The target is a toxin from Eggerthellaceae.

Target sequence: MDRVEVNPRIARRHPEIRADDVLHAWRNAIMLVERSADEAPDSLLVAVGFDSRGRLLEMVAVSTGIDSVHVFHAMTPPSKKTMKEMRWVR

Starting nanobody, numbered sequentially along the chain: QVQLQESGGGLVQPGGSLRLSCAASGSISSALALGWYRQAPGKQRELVAAIFSGGYTLYADSVKGRFTISRDNAKNTVYLQMNSLKPEDTAVYYCTAYFEEDKGLYWGQGTQVTVSS

Predicted structure:
Amino acid sequence: MDRVEVNPRIARRHPEIRADDVLHAWRNAIMLVERSADEAPDSLLVAVGFDSRGRLLEMVAVSTGIDSVHVFHAMTPPSKKTMKEMRWVR
Amino acid sequence: QVQLQESGGGLVQPGGSLRLSCAASGSISSALALGWYRQAPGKQRELVAAIFSGGYTLYADSVKGRFTISRDNAKNTVYLQMNSLKPEDTAVYYCTAYFEEDKGLYWGQGTQVTVSS
Repeated sequence: MDRVEVNPRIARRHPEIRADDVLHAWRNAIMLVERSADEAPDSLLVAVGFDSRGRLLEMVAVSTGIDSVHVFHAMTPPSKKTMKEMRWVR
Repeated sequence: QVQLQESGGGLVQPGGSLRLSCAASGSISSALALGWYRQAPGKQRELVAAIFSGGYTLYADSVKGRFTISRDNAKNTVYLQMNSLKPEDTAVYYCTAYFEEDKGLYWGQGTQVTVSS
């Protein structure tokens, strides 16, 4: 992923999460899940990663091109559902 | 549990217009993202337009200036106004919704749009 855009709604809804926090966490993600290999693999991406301040962020993005994404949702800490999914990803 | 049903597809001549509707079985007011994807035969599904919580919109470059996404929360409906249609817009169009609490992307069954003379 060479191009990462961060939707300004994230910082407006979550002032504690800045665009640079999301960029760092995305580029250093410890989990990245695409929606289906048999469907449209570029439809939705869910990622978890640590930002430069040590917080674990959950992020959701849409693919906007071959090597580009638009992150429209971020939260810290990750949801309980996402944490359970992380335990299943090995 | 939200179900999405598209309508408004059909056959139209180049340069024509269509308005797609997507009726949701539940409230869309809390959706973080609502969108339209399309898939032409032999191609991967691609994002056409999205509208996010807060009113931000995103369009594929190929449809900017011709397509408009909108929502009517009172009717639980998402729209895609398609103007100046071209043969390359021919595809099955899918409505989608993302809700924070469900952490999943809901999909409709699709509606066919065919642009041909």

Every structure and binding outcome here comes from prediction, and none has been measured.

## Round 1: positions 32 and 53

With p.Leu32Gln in CDR1 and p.Ser53Tyr in CDR2, the nanobody is predicted to underperform the starting design. One edit makes a hydrophobic side chain polar, and the other adds a bulky ring. Neither design docks convincingly, so contacts can't explain the drop. Both edits are discarded.

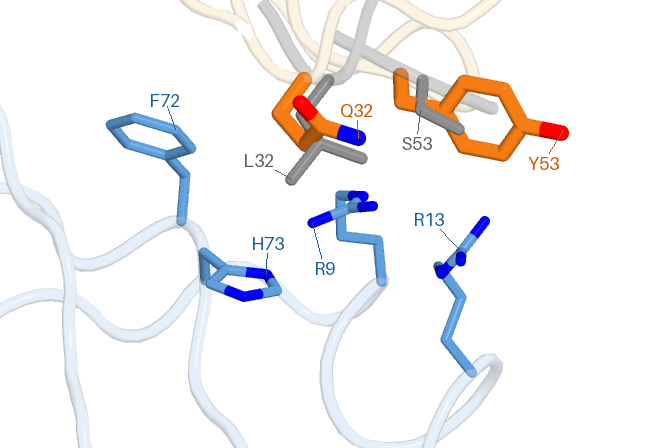
The p.Leu32Gln and p.Ser53Tyr edits, with old side chains in gray, new ones in orange, and target Arg9, Arg13, Phe72 and His73 in blue. Throughout, dashed lines are the polar contacts of just the one model drawn; a bond that most other predictions lack is treated as absent in the text.

## Round 2: position 33

The p.Ala33Met mutant, edited in CDR1, should bind far more avidly than the starting design. The alanine version has no reliable placement, whereas Met33 settles against target Val62 and Phe72, both on strands. A long, flexible, nonpolar side chain can probably reach a hydrophobic patch that alanine's methyl cannot. This becomes the best design so far.

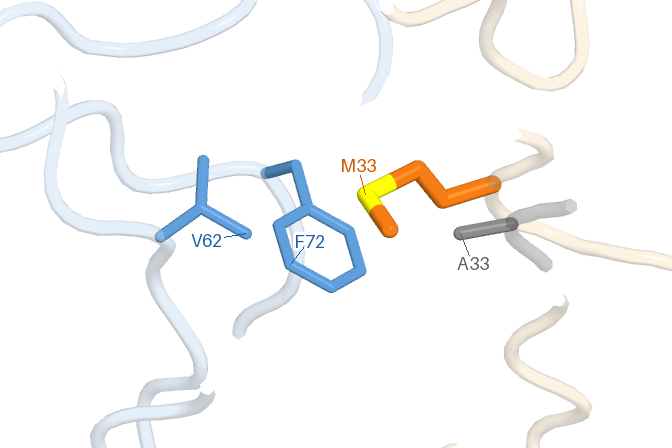
The p.Ala33Met edit with target Val62 and Phe72.

## Round 3: position 33

Against the best design so far, p.Met33Asn is predicted to leave the nanobody a much poorer binder. Methionine's contacts with target Val62 and Phe72 give way to an uncertain docking. Asparagine is shorter, and its amide needs hydrogen-bond partners that those side chains can't supply, which likely explains the loss. Met33 stays.

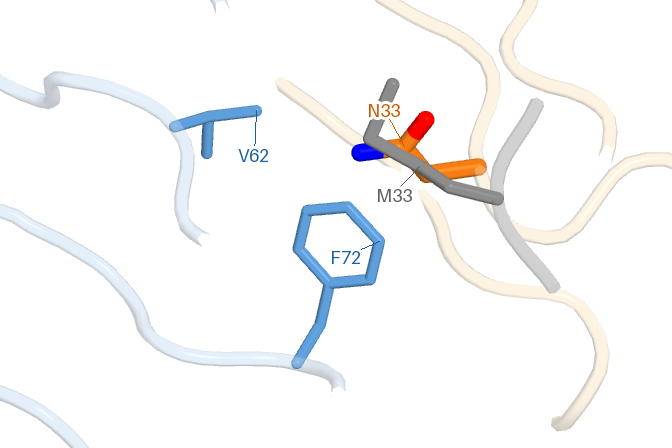
The p.Met33Asn edit with target Val62 and Phe72.

## Round 4: position 56

With p.Tyr56Thr in CDR2, the modelled interaction with the target is more favoured. The tyrosine lies against Pro8 and Arg9 on a target helix, while threonine hydrogen-bonds to Asn7 in the loop just before it. A compact hydroxyl side chain seems to suit this spot better than a large ring. Thr56 joins Met33 in the best design so far.

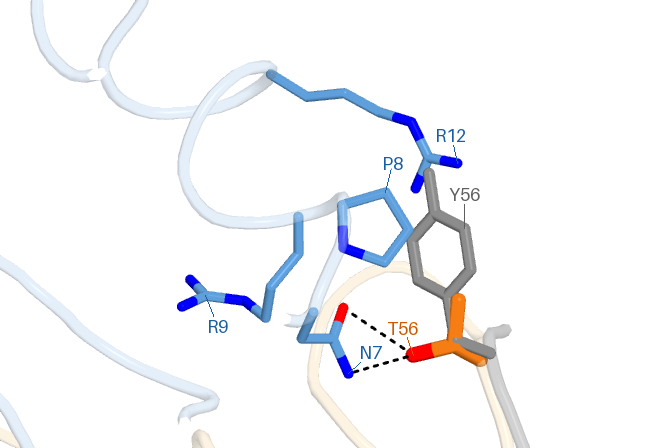
The p.Tyr56Thr edit with target Asn7, Pro8, Arg9 and Arg12.

## Round 5: position 105

Under p.Leu105Asn in CDR3, predicted binding is worse. Both side chains touch target Leu44, but an amide is presumably a poorer partner for it than another leucine. The binder's Met33 also loses target Val62, so the effect reaches beyond the edited loop. Leu105 is kept.

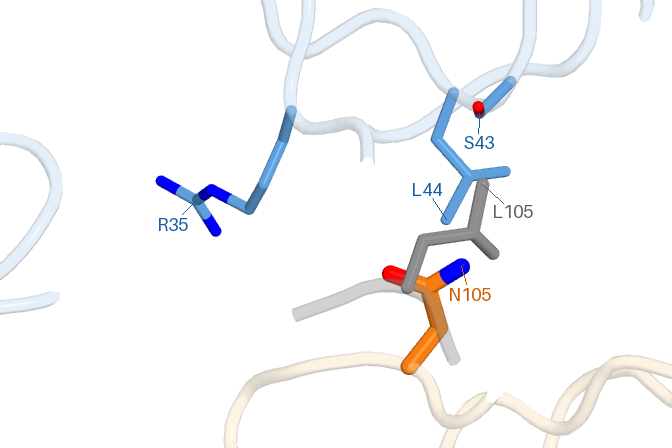
The p.Leu105Asn edit with target Arg35, Ser43 and Leu44.

## Round 6: position 98

The CDR3 edit p.Tyr98Ile is predicted to fall far short of the best design so far. Tyr98 spans target Leu44, Val60 and Phe72, and with isoleucine the complex no longer has a dependable arrangement. Being hydrophobic apparently isn't enough here: bridging those residues may take the reach and flat face of a ring. Tyr98 remains.

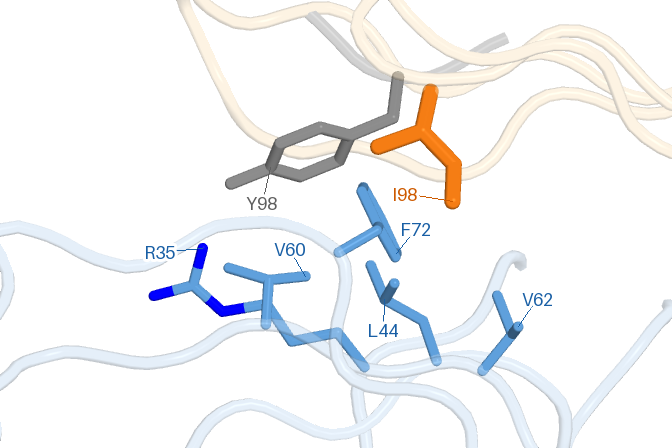
The p.Tyr98Ile edit with target Arg35, Leu44, Val60, Val62 and Phe72.

## Round 7: positions 33 and 102

The mutant carrying p.Met33Phe and, in CDR3, p.Asp102Arg should bind far less avidly than the best design so far. Beforehand, Met33 rests on target Val62 and Phe72, and Asp102 has a backbone-mediated hydrogen bond with target Lys81. Afterwards, the nanobody can't be placed with confidence.

A rigid ring may not fit where methionine bends, and arginine could be repelled by the lysine. The edits come together, so either or both could be responsible. Neither is kept.

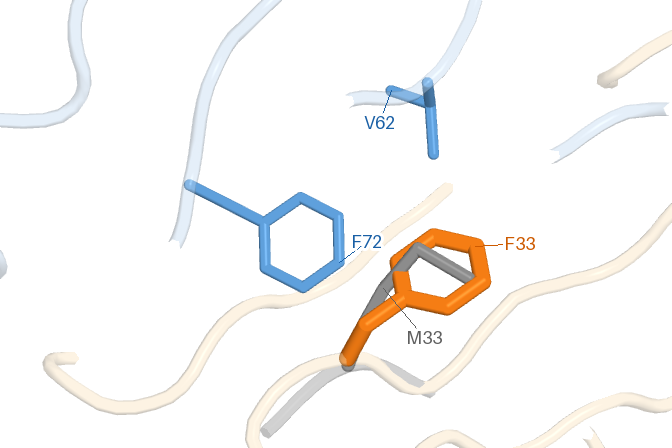
The p.Met33Phe edit with target Val62 and Phe72.

## Round 8: positions 53 and 58

Together, the CDR2 edits p.Ser53Glu and p.Leu58Thr are predicted to make a better binder than the best design so far. Ser53 touches target Arg9 and shares a backbone hydrogen bond with it. Glu53 still lies along Arg9, but trades that bond for salt bridges to Arg9 and Arg13, a natural match for this basic helix. Thr58 touches target His70, as the leucine does.

Elsewhere, the binder's Leu32 picks up target Arg9, Phe52 reaches Asn7, and framework Asp61 pairs with Arg3, while framework Arg45 leaves target Ala40. The charge pairing is a tempting explanation, but this round can't divide the credit. Both edits are carried forward.

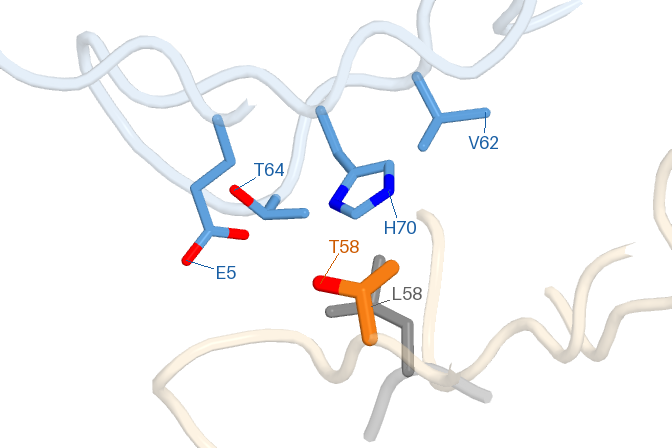
The p.Leu58Thr edit with target Glu5, Val62, Thr64 and His70.

## Round 9: position 52

With p.Phe52Gln in CDR2, the interaction is predicted to be strongly disfavoured. Phe52 sits against target Asn7, His70 and Phe72, and glutamine holds on to only Phe72. The binder's Leu32 loses target Arg9 and Phe72, and Thr56 goes from hydrogen-bonding Asn7 to merely touching it.

A new backbone hydrogen bond between binder Lys103 and target Lys81 doesn't make up for this. The ring probably helps seat its neighbours as well as itself, and it stays.

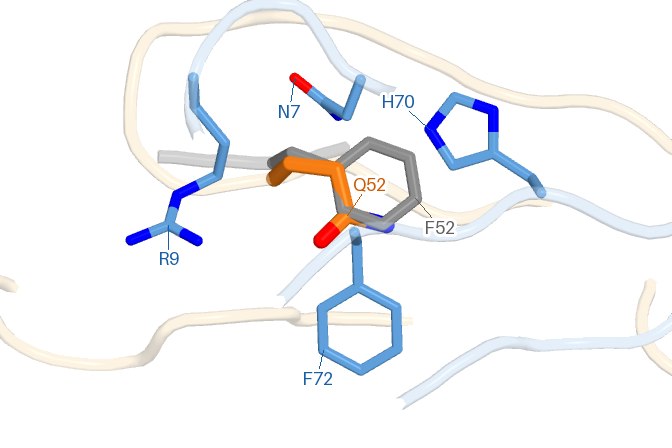
The p.Phe52Gln edit with target Asn7, Arg9, His70 and Phe72.

## Round 10: position 52

Under p.Phe52Ile, computed binding is worse. Isoleucine keeps target Asn7 and Phe72 and adds Arg9, but misses His70. The binder's Met33 slips off Val62 and Thr56 loses both its Asn7 bond and Pro8, although Trp107 gains target Ser43. The penalty is smaller than with glutamine, suggesting that a nonpolar side chain does part of the ring's job. Phe52 is retained.

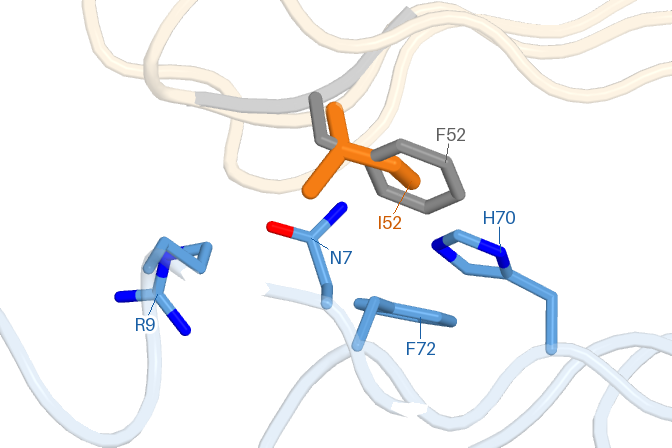
The p.Phe52Ile edit with target Asn7, Arg9, His70 and Phe72.

## Round 11: position 102

The p.Asp102Phe edit is predicted to roughly match the best design so far. By now Asp102 only grazes target Lys81, and so does phenylalanine, which may be why so different a side chain is tolerated. The binder's Glu53 gains a salt bridge and a backbone hydrogen bond with target Arg12, and Arg45 regains Ala40, but Glu100 loses its salt bridge to Arg13. With no clear gain, Asp102 stays.

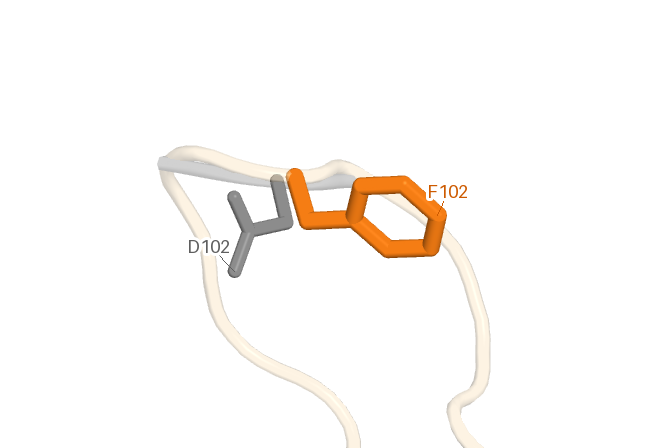
The p.Asp102Phe edit, with no target residue near enough to draw.

## Round 12: position 52

The p.Phe52Asp mutant should bind much less avidly than the best design so far. Aspartate hydrogen-bonds to target Asn7 and touches Arg9, but gives up the ring's contacts with His70 and Phe72. The binder's Leu32 also loses Phe72, Thr56 loses its Asn7 bond, and Lys103 leaves target Ser79.

Thr58 gains a hydrogen bond to His70 and Arg45 touches Ala40, yet these seem poor compensation for uncovering the aromatic patch. Even beside a basic helix, an acid doesn't suit every position. The edit is dropped.

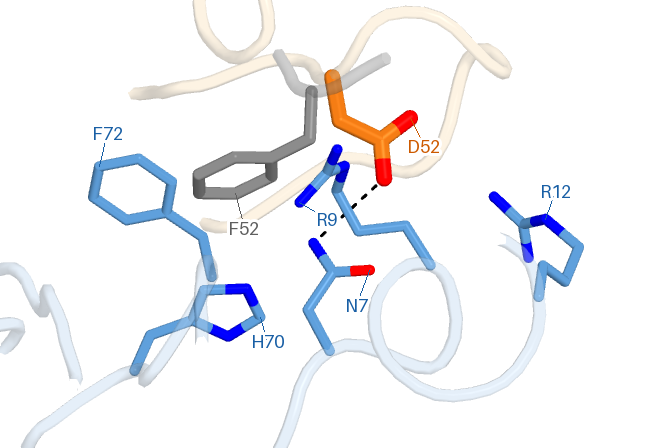
The p.Phe52Asp edit with target Asn7, Arg9, Arg12, His70 and Phe72.

## Round 13: position 52

Against the best design so far, p.Phe52Pro is predicted to give a poorer binder. Proline touches target Phe72 but reaches neither Asn7 nor His70. CDR2 forms new backbone hydrogen bonds, from Glu53 to target Arg9, Gly54 to Arg12 and Thr56 to Asn7. Meanwhile, the binder's Leu32 loses Arg9, Met33 loses Val62, and Glu100 loses its Arg13 salt bridge.

Like isoleucine, nonpolar proline costs less than the polar replacements, though the new backbone bonds may also cushion the loss. Phe52 stays.

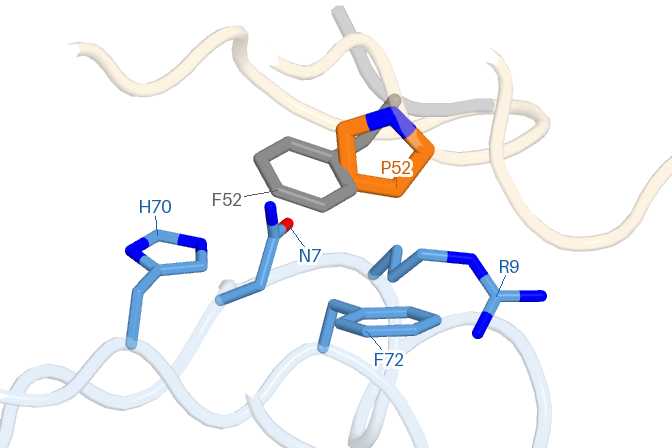
The p.Phe52Pro edit with target Asn7, Arg9, His70 and Phe72.

## Round 14: positions 32 and 54

With p.Leu32Arg and, in CDR2, p.Gly54Asn, the modelled interaction is disfavoured. Leu32 lies against target Arg9, Phe72 and His73. Arginine keeps only Arg9 and brings its positive charge close to both Arg9 and Arg13. Gly54 just brushes target Arg12, whereas asparagine hydrogen-bonds to Asn7 and touches Arg9.

The binder's Glu101 gains target Met75, but Thr56 loses Pro8, Tyr98 loses Val60, and Glu100 loses its Arg13 salt bridge. Repulsion and lost hydrophobic contact at 32 are plausible causes, though neither edit is tested alone. Both are discarded.

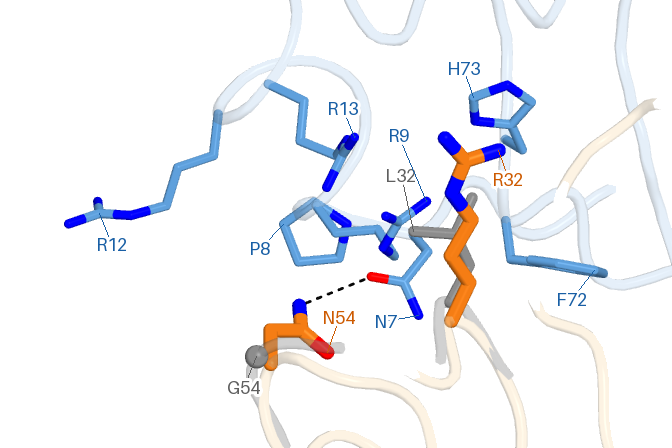
The p.Leu32Arg and p.Gly54Asn edits with target Asn7, Pro8, Arg9, Arg12, Arg13, Phe72 and His73.

## Round 15: positions 52 and 58

Under p.Phe52Pro plus p.Thr58Leu, predicted binding is far worse. In the best design so far, Phe52 meets target Asn7, His70 and Phe72, and Thr58 also touches His70. The double mutant has no trustworthy docking. Proline alone does less damage, so restoring leucine appears to add a penalty, at least when the ring is absent. Neither edit is kept.

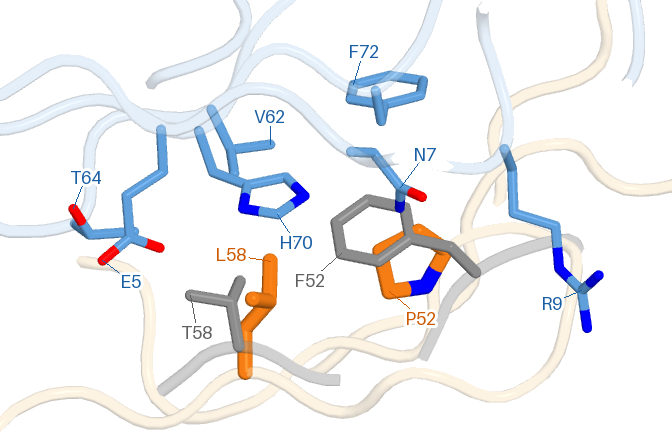
The p.Phe52Pro and p.Thr58Leu edits with target Glu5, Asn7, Arg9, Val62, Thr64, His70 and Phe72.

## Round 16: position 59

The CDR2 edit p.Tyr59His is predicted to stand about level with the best design so far. Either ring makes only glancing contact with target Thr64, so this position probably contributes little. The binder's Leu105 and Trp107 pick up target Ser43 without clear benefit. Tyr59 remains.

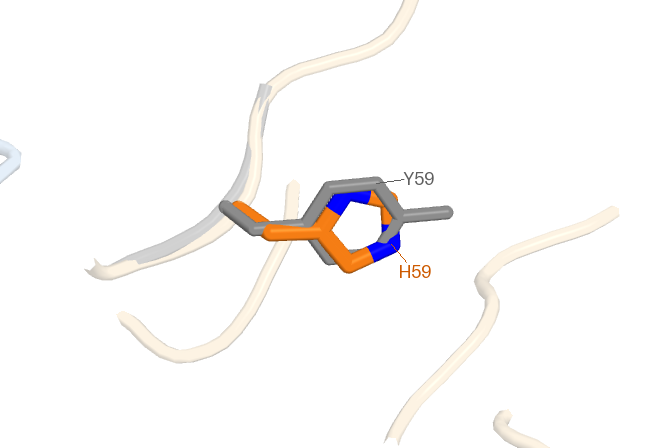
The p.Tyr59His edit, with no target residue close enough to show.

## Round 17: positions 58 and 105

The mutant with p.Thr58Ala and p.Leu105Asn should bind less avidly than the best design so far. Ala58 still touches target His70, while Asn105 keeps Leu44 but loses the leucine's contact with Asp42. The binder's Trp107 gains Ser43, but Leu32 loses Arg9, Met33 loses Val62, and Tyr98 loses Val60.

Asn105 is unfavourable by itself in round 5, where Met33 also leaves Val62, so it could account for this result. Alanine's own effect is unresolved. Both edits are dropped.

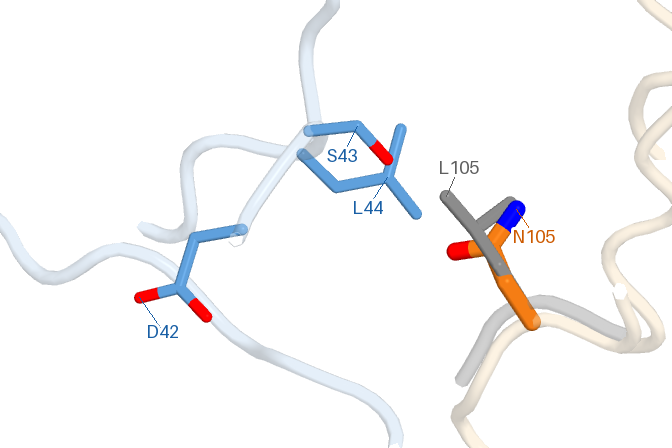
The p.Leu105Asn edit with target Asp42, Ser43 and Leu44.

## The final design

The best design overall comes from round 8 and carries p.Ala33Met, p.Ser53Glu, p.Tyr56Thr and p.Leu58Thr. It has a confidently modelled interface and is predicted to bind far better than the start.

Final sequence: QVQLQESGGGLVQPGGSLRLSCAASGSISSALMLGWYRQAPGKQRELVAAIFEGGTTTYADSVKGRFTISRDNAKNTVYLQMNSLKPEDTAVYYCTAYFEEDKGLYWGQGTQVTVSS

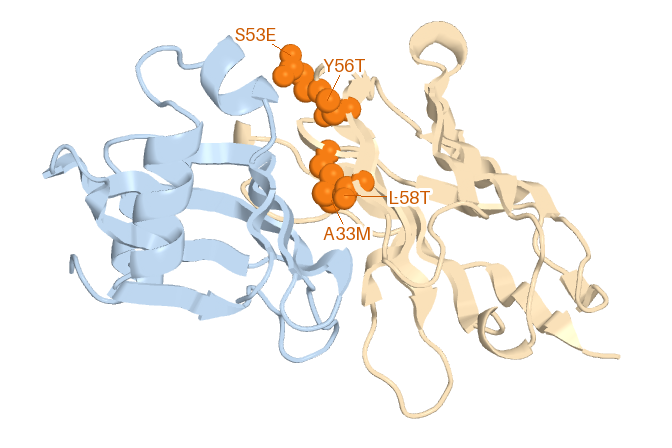
The final complex, with the target in pale blue, the binder in pale orange, and side chains that differ from the start as orange spheres.

## What this target wants

The predictions favour nonpolar coverage of target Phe72 and its neighbours Val60, Val62 and Leu44. On the binder, that means a long, flexible methionine at 33, aromatic rings at 52 and 98, and leucine at 105. Leu32 also covers Phe72, though it is only edited in pairs. Framework Tyr37, Arg45 and Leu47 extend the interface over target Ser43 and Val62.

Around that core, the models favour polar partners: glutamates at binder positions 53 and 100 facing the Arg9 and Arg13 helix, threonine at 56 for Asn7, and threonine at 58 beside His70. The support for Glu53 and Thr58 is mostly joint, and Glu100 is never edited. Binder positions 59 and 102 each tolerate the single edit tried there.

The predictions argue against polar side chains at 33, 52 and 105, against aliphatic replacements for the rings at 52 and 98, and, more tentatively, against positive charge near the target's arginine-rich helix. They give no sign that extra hydrogen bonds can replace good coverage of the hydrophobic core.